# Redesigning a minibinder for a spider Pif1-like domain

The target was a DNA helicase Pif1-like 2B domain-containing protein from Araneus ventricosus, possibly a single domain of it. The site lay mainly on its strands and adjoining loops.

Target sequence: MIPATLIEYRSFDTVVDADEAVNLPPEFLKSLDRAALPTHRLTLKTGCPIILLRNLYPTKLCNGTRLYVRKTLSIVIETTILTGKGKGETVVIPQIPLMPMDLPFNFKRLQLLVRLAFPITINKS

Starting binder, 91 residues: ESVLDRLVKLIEKWKDEMAEELGEAGYDPDSKEAKKVIEKYIKKIKDFIKKNRKEFGGALILIRVTIPLDKDENGNPLGVIFIDIAFFVNQ

Here is the predicted structure of the unmutated complex.
Amino acid sequence: MIPATLIEYRSFDTVVDADEAVNLPPEFLKSLDRAALPTHRLTLKTGCPIILLRNLYPTKLCNGTRLYVRKTLSIVIETTILTGKGKGETVVIPQIPLMPMDLPFNFKRLQLLVRLAFPITINKS
Amino acid sequence: ESVLDRLVKLIEKWKDEMAEELGEAGYDPDSKEAKKVIEKYIKKIKDFIKKNRKEFGGALILIRVTIPLDKDENGNPLGVIFIDIAFFVNQ
């Protein structure tokens, strides 16, 4: 059996207000766990289902659109749309900056704006 | 090797070349020199996609090339340059 290739996409986080940087250490930002915030360490593999967290391209790529990963590359993922108007179409998606608006501080997270529909088990055998 | 694999490899190569050329231009993204460098590489990416459009199929391609700028004298990043490309490739 050929094991599935796992690729980790790490976010790049920047603090918008330099005066706040002292109170927003990188480890705090990396630890944030919110439903609408893509994770700092996003591990994907070919075939995994994902859910879009933001509107990227109306009307085909909306918040909640389900995709599956066809290929994981260094700067993009190749996906197939599973739901909605664009069902069956191929979309190539890059990491995109997101500034969460529901927090009392400002930072930008550069990440794939998706989450896994199901957890991926990592096996180190 | 897919056409997308080839494009990604070219972008990684061009990203390194572009960062070097932007360093020579002084990293001001609003300067005429920096805009000329950026436009050159946008054209390279667009030309590759157009020349190979059959191989991409009917795909929506969203690409953002991120180029970190050098750090200031205090070690703070000067920022990043984003190059956004969106193609709808018709078969």

The binder's first helix lay against target Lys71, Leu73 and Ile75, while its first strand made backbone hydrogen bonds with target Thr90 and Val92. All structures and binding outcomes here were computed, not measured. Every swap was made in the binder, starting from the incumbent, the best design up to that point.

## Design 1

This design put tyrosine in place of Leu4, glutamine in place of Ala59, phenylalanine in place of Leu60 and methionine in place of Arg64. On the target, Leu4 had touched Leu73, Glu78 and Val92; Ala59, Thr90; Leu60, Tyr57 and Val91; and Arg64, Pro94 and Pro97. Predicted binding was reduced, and no reliable complex emerged. The aromatic rings may have fitted poorly where leucines had sat.

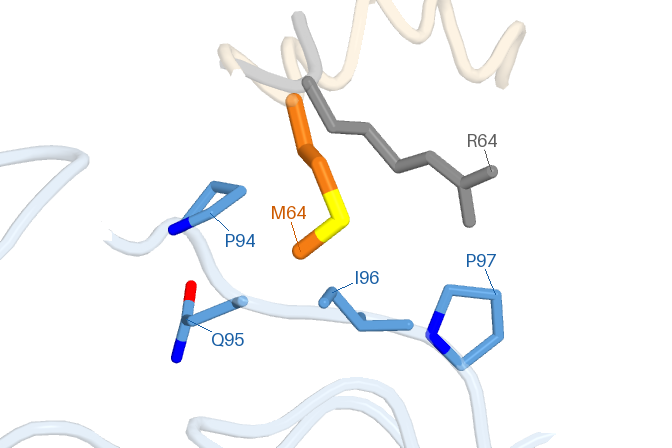
Methionine in place of Arg64, overlaid on the earlier pose near target Pro94 and Pro97, with the old side chain gray, the new one orange and target residues blue. Dashes in these pictures mark polar contacts in a single prediction; the description keeps to bonds found in a majority of the models.

## Design 2

Glutamine went in place of Leu4, threonine in place of Ile11 and lysine in place of Leu60. Both leucines held their original contacts, and Ile11 had rested on target Ile75. The design scored below the incumbent, with its placement uncertain. All three swaps brought polar groups to largely hydrophobic contacts, a plausible shared cost.

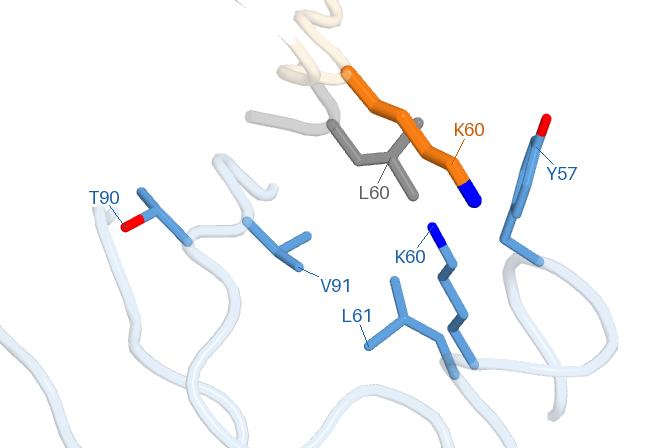
Lysine in place of Leu60, overlaid on the earlier pose near target Tyr57 and Val91.

## Design 3

The swaps were valine in place of Ile11 (against target Ile75), glutamine in place of Arg64 (against target Pro94 and Pro97) and tyrosine in place of Phe82, which had no stable contact. Computed binding went up, making this the incumbent. Val11 kept Ile75, Gln64 kept Pro94, and Tyr82 reached Pro97. Binder Glu12 also gained contact with target Ile75. Aromatic rings pack well on proline, so Tyr82 may have contributed.

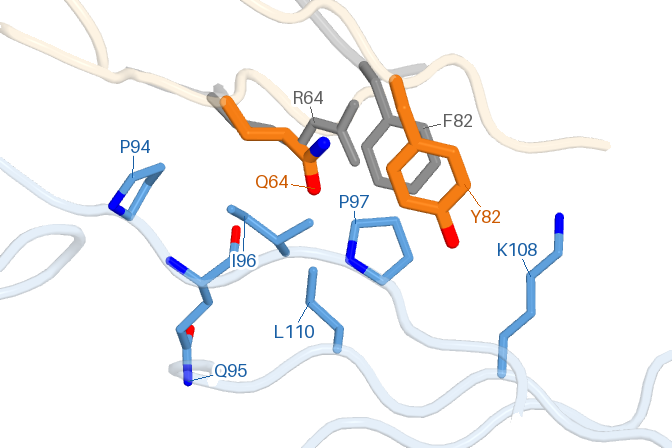
Glutamine in place of Arg64 and tyrosine in place of Phe82, near target Pro94, Pro97 and Lys108.

## Design 4

Alanine went in place of Glu12, asparagine in place of Ile61, leucine in place of Ile63 and glycine in place of Phe88. Glu12 had hydrogen-bonded to target Ser74 and touched Ile75, Ile61 had packed against target Val92, and the other two had only grazed target Pro94 and Lys60, respectively. Predicted binding fell sharply, leaving no dependable pose. Losing the hydrophobic contact at 61 was one possible cause.

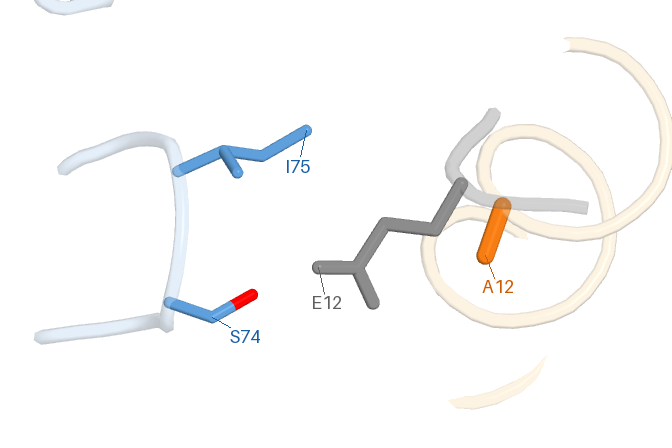
Alanine in place of Glu12, overlaid on the earlier pose near target Ser74 and Ile75.

## Design 5

This design had glutamate in place of Asp5, leucine in place of Ile63, and isoleucine in place of both Thr66 and Asn76. Asp5 had formed a salt bridge with target Lys71, Ile63 and Thr66 had brushed target Pro94 and Leu110, respectively, and Asn76 had no steady partner. The set was predicted to be helpful and was carried forward. Glu5 lay against target Leu73, without the salt bridge in this model. Ile66 packed on target Leu110, and binder Leu4 gained target Val76. Added nonpolar contact probably helped.

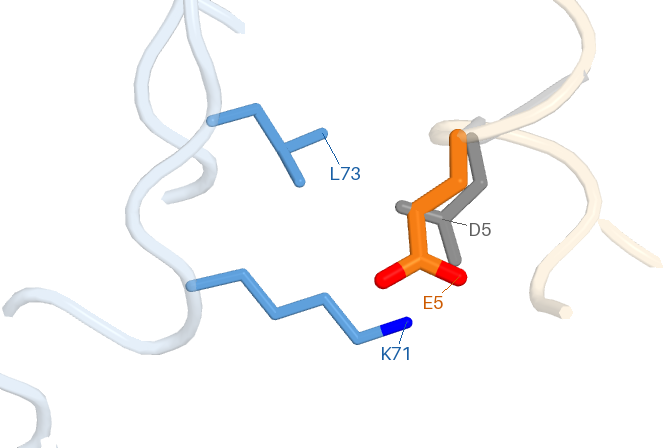
Glutamate in place of Asp5, beside target Lys71 and Leu73.

## Design 6

Methionine went in place of Glu5, tyrosine in place of Ile61, methionine in place of Leu62 and isoleucine in place of Phe88. In that order, the old residues had touched target Leu73, Val92, Pro94 and, faintly, Lys60; Leu62 also made a backbone hydrogen bond with Val92. The design scored far below the incumbent and could not be placed reliably. Reshaping two neighbouring side chains may have disturbed the strand pairing.

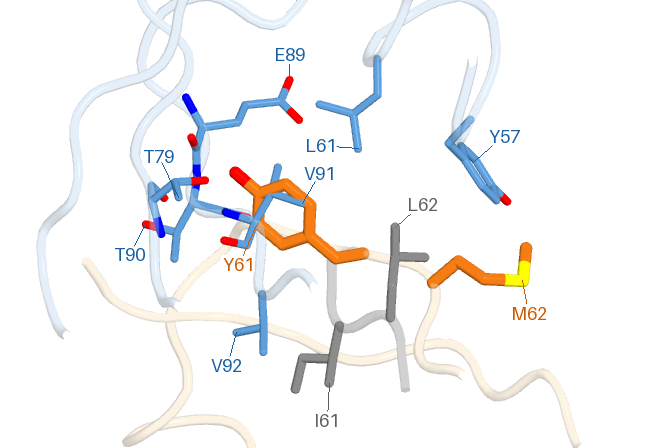
Methionine in place of Leu62 and tyrosine in place of Ile61, overlaid on the earlier pose near target Val91 and Val92.

## Design 7

The only swap was asparagine in place of Leu4, which had nestled among target Leu73, Val76, Glu78 and Val92. It was predicted to be very harmful, with no trustworthy pose. This patch apparently needed leucine's shape and hydrophobicity, consistent with the earlier designs carrying glutamine or tyrosine there.

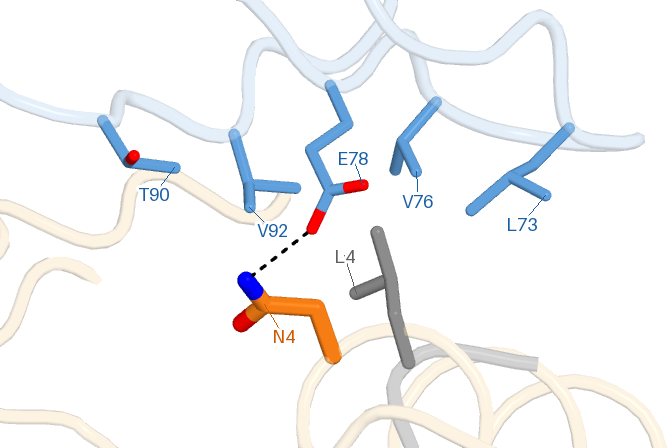
Asparagine in place of Leu4, near target Leu73, Val76, Glu78 and Val92.

## Design 8

Arginine went in place of Gly23, histidine in place of Ala59 and alanine in place of Leu62. Gly23 had no lasting contact, Ala59 had touched target Thr90, and Leu62 had covered target Pro94. Computed binding went down steeply, and the complex was uncertain. Alanine was perhaps too short to reach Pro94.

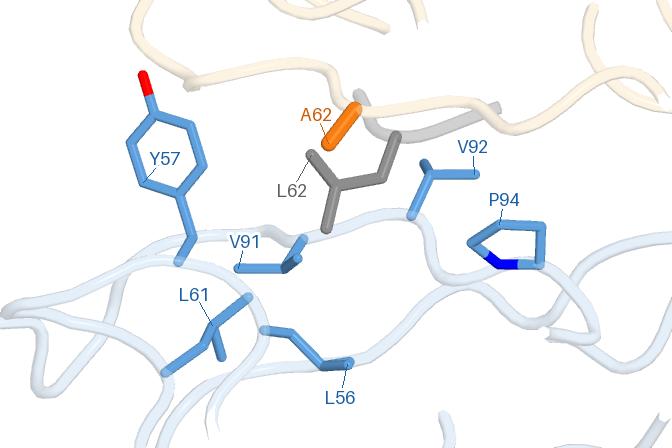
Alanine in place of Leu62, overlaid on the earlier pose near target Val92 and Pro94.

## Design 9

Here alanine stood in place of Val3, histidine in place of Ala59 and isoleucine in place of Val65. Only Ala59 had a steady partner, target Thr90. Predicted binding was improved, and this became the incumbent. His59 kept Thr90, the other two stayed off the target, and binder Leu4 lost target Val76, so the contacts did not explain the gain. His59 was evidently tolerable, pointing to the other swaps in design 8.

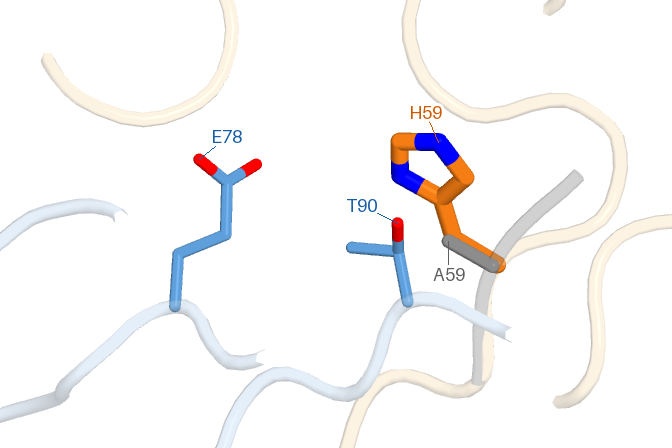
Histidine in place of Ala59, near target Glu78 and Thr90.

## Design 10

The design carried leucine in place of Glu12, valine in place of Pro68 and tyrosine in place of Phe88. Glu12 had met target Ser74 and Ile75, Pro68 had no regular contact, and Phe88 had skimmed target Lys60. It scored above the incumbent and replaced it. Leu12 gave up the Ser74 hydrogen bond but still packed against Ile75, arguably a better partner for leucine than for glutamate. The other two added no contacts.

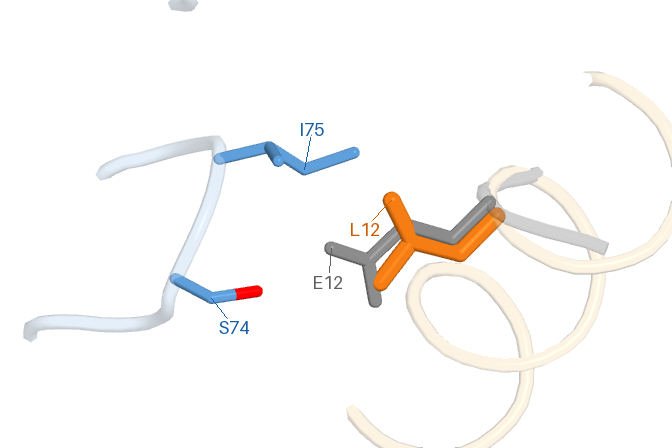
Leucine in place of Glu12, beside target Ser74 and Ile75.

## Design 11

Lysine went in place of Leu60, isoleucine in place of Leu63 and valine in place of Ala86. Leu60 and Ala86 had both packed against target Tyr57, Leu60 also against Val91, while Leu63 had grazed target Val76 and Pro94. The swaps were expected to hurt badly, and no convincing pose formed. A new charge and extra bulk beside Tyr57 were both suspects.

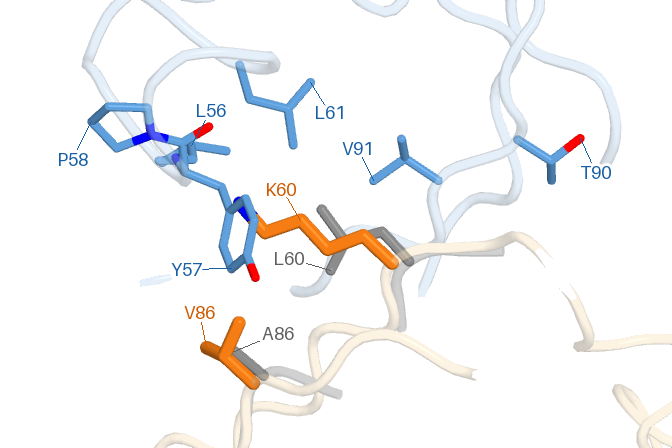
Lysine in place of Leu60 and valine in place of Ala86, overlaid on the earlier pose near target Tyr57 and Val91.

## Design 12

This design put glutamine in place of Glu5, lysine in place of Leu60 and leucine in place of Ile61. Their target contacts had been Leu73, the Tyr57–Val91 pair and Val92, respectively. Predicted binding was greatly reduced, with no secure placement. Lysine at 60 was again suspect, though leucine also favors strands less than isoleucine does.

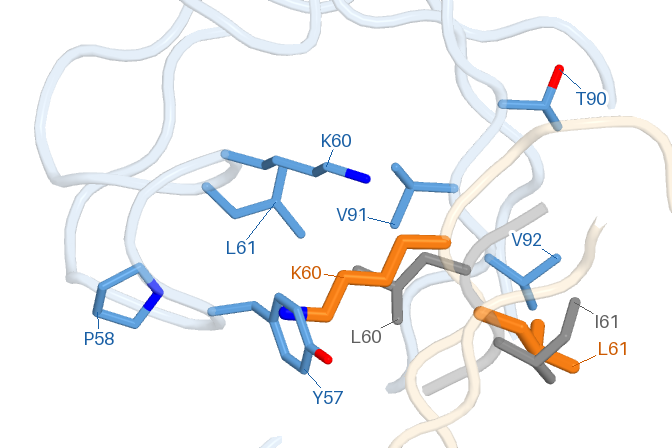
Lysine in place of Leu60 and leucine in place of Ile61, overlaid on the earlier pose near target Tyr57, Val91 and Val92.

## Design 13

The single swap was lysine in place of Gly79, a second-strand residue with no steady target contact. Computed binding went up, and the swap was kept. Lys79 made no stable contact either, but binder Ile66 gained target Phe12, and binder Tyr82 hydrogen-bonded to target Thr14. Replacing a flexible glycine may have steadied the strand and positioned these residues.

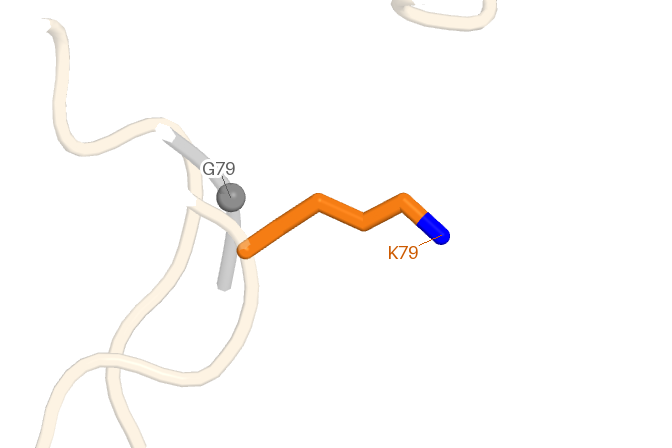
Lysine in place of Gly79, with no target residue near enough to draw.

## Design 14

Leucine went in place of Ile61, and tryptophan in place of both Leu62 and Tyr82. Ile61 and Leu62 had lain along target Val92 and Pro94, while Tyr82 had bonded to target Thr14 and packed against Pro97 and Lys108. The design scored well below the incumbent, without a credible pose. Tryptophan lacks tyrosine's hydroxyl, and its bulk may have crowded either position.

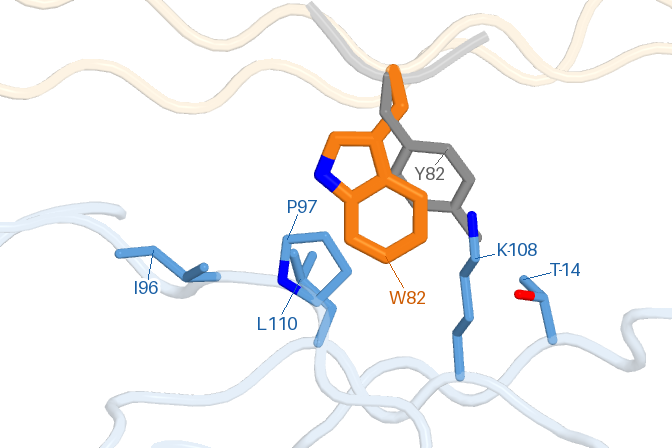
Tryptophan in place of Tyr82, overlaid on the earlier pose near target Thr14, Pro97 and Lys108.

## Design 15

The swaps were proline in place of Val8 and methionine in place of both Leu60 and Ile76. Val8 had touched target Leu73 and Ile75, Leu60 target Tyr57 and Val91, and Ile76 had just reached target Ala21. They were predicted to be strongly harmful, leaving the binder's position unresolved. Proline could have broken the helix, obscuring methionine's own effect.

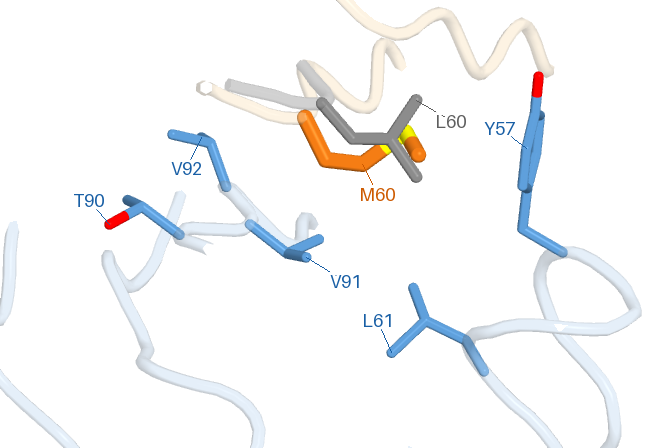
Methionine in place of Leu60, overlaid on the earlier pose near target Tyr57 and Val91.

## Design 16

Asparagine went in place of Glu5, isoleucine in place of Val11 and glutamate in place of Leu62. Glu5 by now formed a salt bridge with target Lys71 besides touching Leu73; Val11 had met target Ile75, and Leu62 target Pro94. Computed binding dropped heavily, with no reliable complex. Isoleucine had fitted at 11 originally, so the lost salt bridge and the charge at 62 were likelier causes.

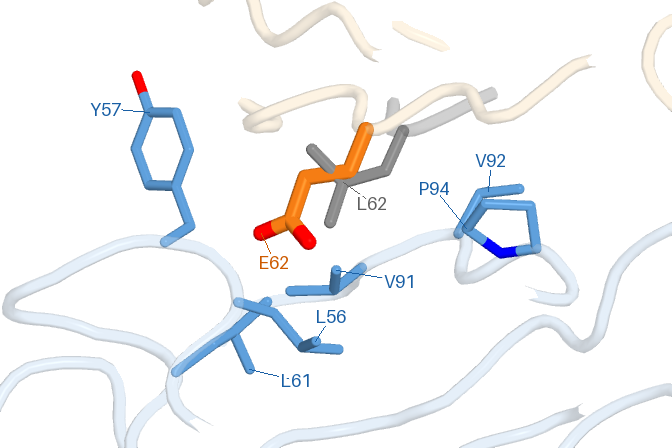
Glutamate in place of Leu62, overlaid on the earlier pose near target Val92 and Pro94.

## Design 17

This design had arginine in place of Glu5, glutamine in place of Leu60, methionine in place of Ile76 and phenylalanine in place of Val80. On the target, these had contacted Lys71 and Leu73, Tyr57 and Val91, Ala21 (lightly) and Thr14, respectively. Predicted binding was much reduced, and the pose was indeterminate. Arginine may have repelled Lys71, while glutamine likely packed less well than leucine.

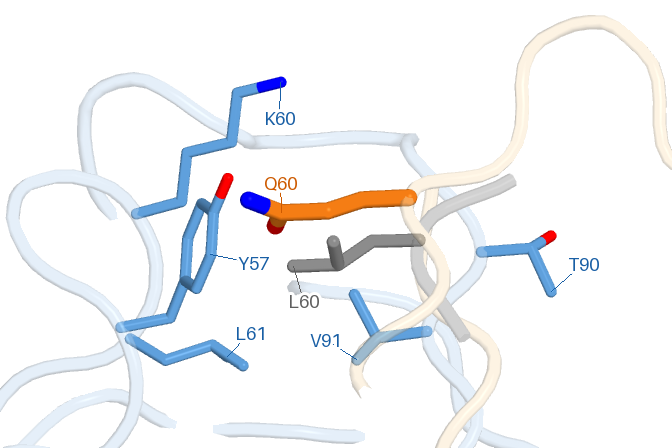
Glutamine in place of Leu60, overlaid on the earlier pose near target Tyr57 and Val91.

## The resulting binder

Design 13 was the best overall, combining the swaps of designs 3, 5, 9, 10 and 13. It scored far above the start, with a confidently predicted interface.

Final sequence: ESALERLVKLVLKWKDEMAEELGEAGYDPDSKEAKKVIEKYIKKIKDFIKKNRKEFGGHLILLQIIIVLDKDENGIPLKVIYIDIAFYVNQ

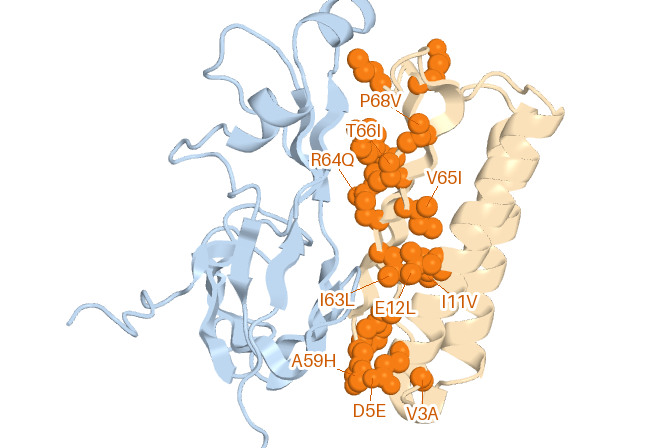
The whole final complex, with the target pale blue, the binder pale orange and side chains changed from the start as orange spheres.

## What the predictions favored

On the binder's helix, the predictions favored leucine at 4 against target Leu73 and Val92, an acidic residue at 5 near target Lys71, and aliphatic side chains at 8, 11 and 12 over target Leu73 and Ile75.

On the first strand, they favored Leu60, Ile61 and Leu62, pairing backbones with target Thr90 and Val92 while covering Tyr57, Val91, Val92 and Pro94. Every design that altered this trio lost predicted binding, even with similar side chains, although other swaps always came along.

Farther out, the best design placed Ile66 against target Phe12 and Leu110, Tyr82 among target Thr14, Pro97 and Lys108, and a small Ala86 beside target Tyr57. Lysine was preferred over glycine at 79, probably for an indirect reason.

The clearest thing to avoid was asparagine at 4. With less certainty, the predictions also argued against polar, shortened or bulky replacements at 60 to 62, removing the acid at 5, and proline within the helix.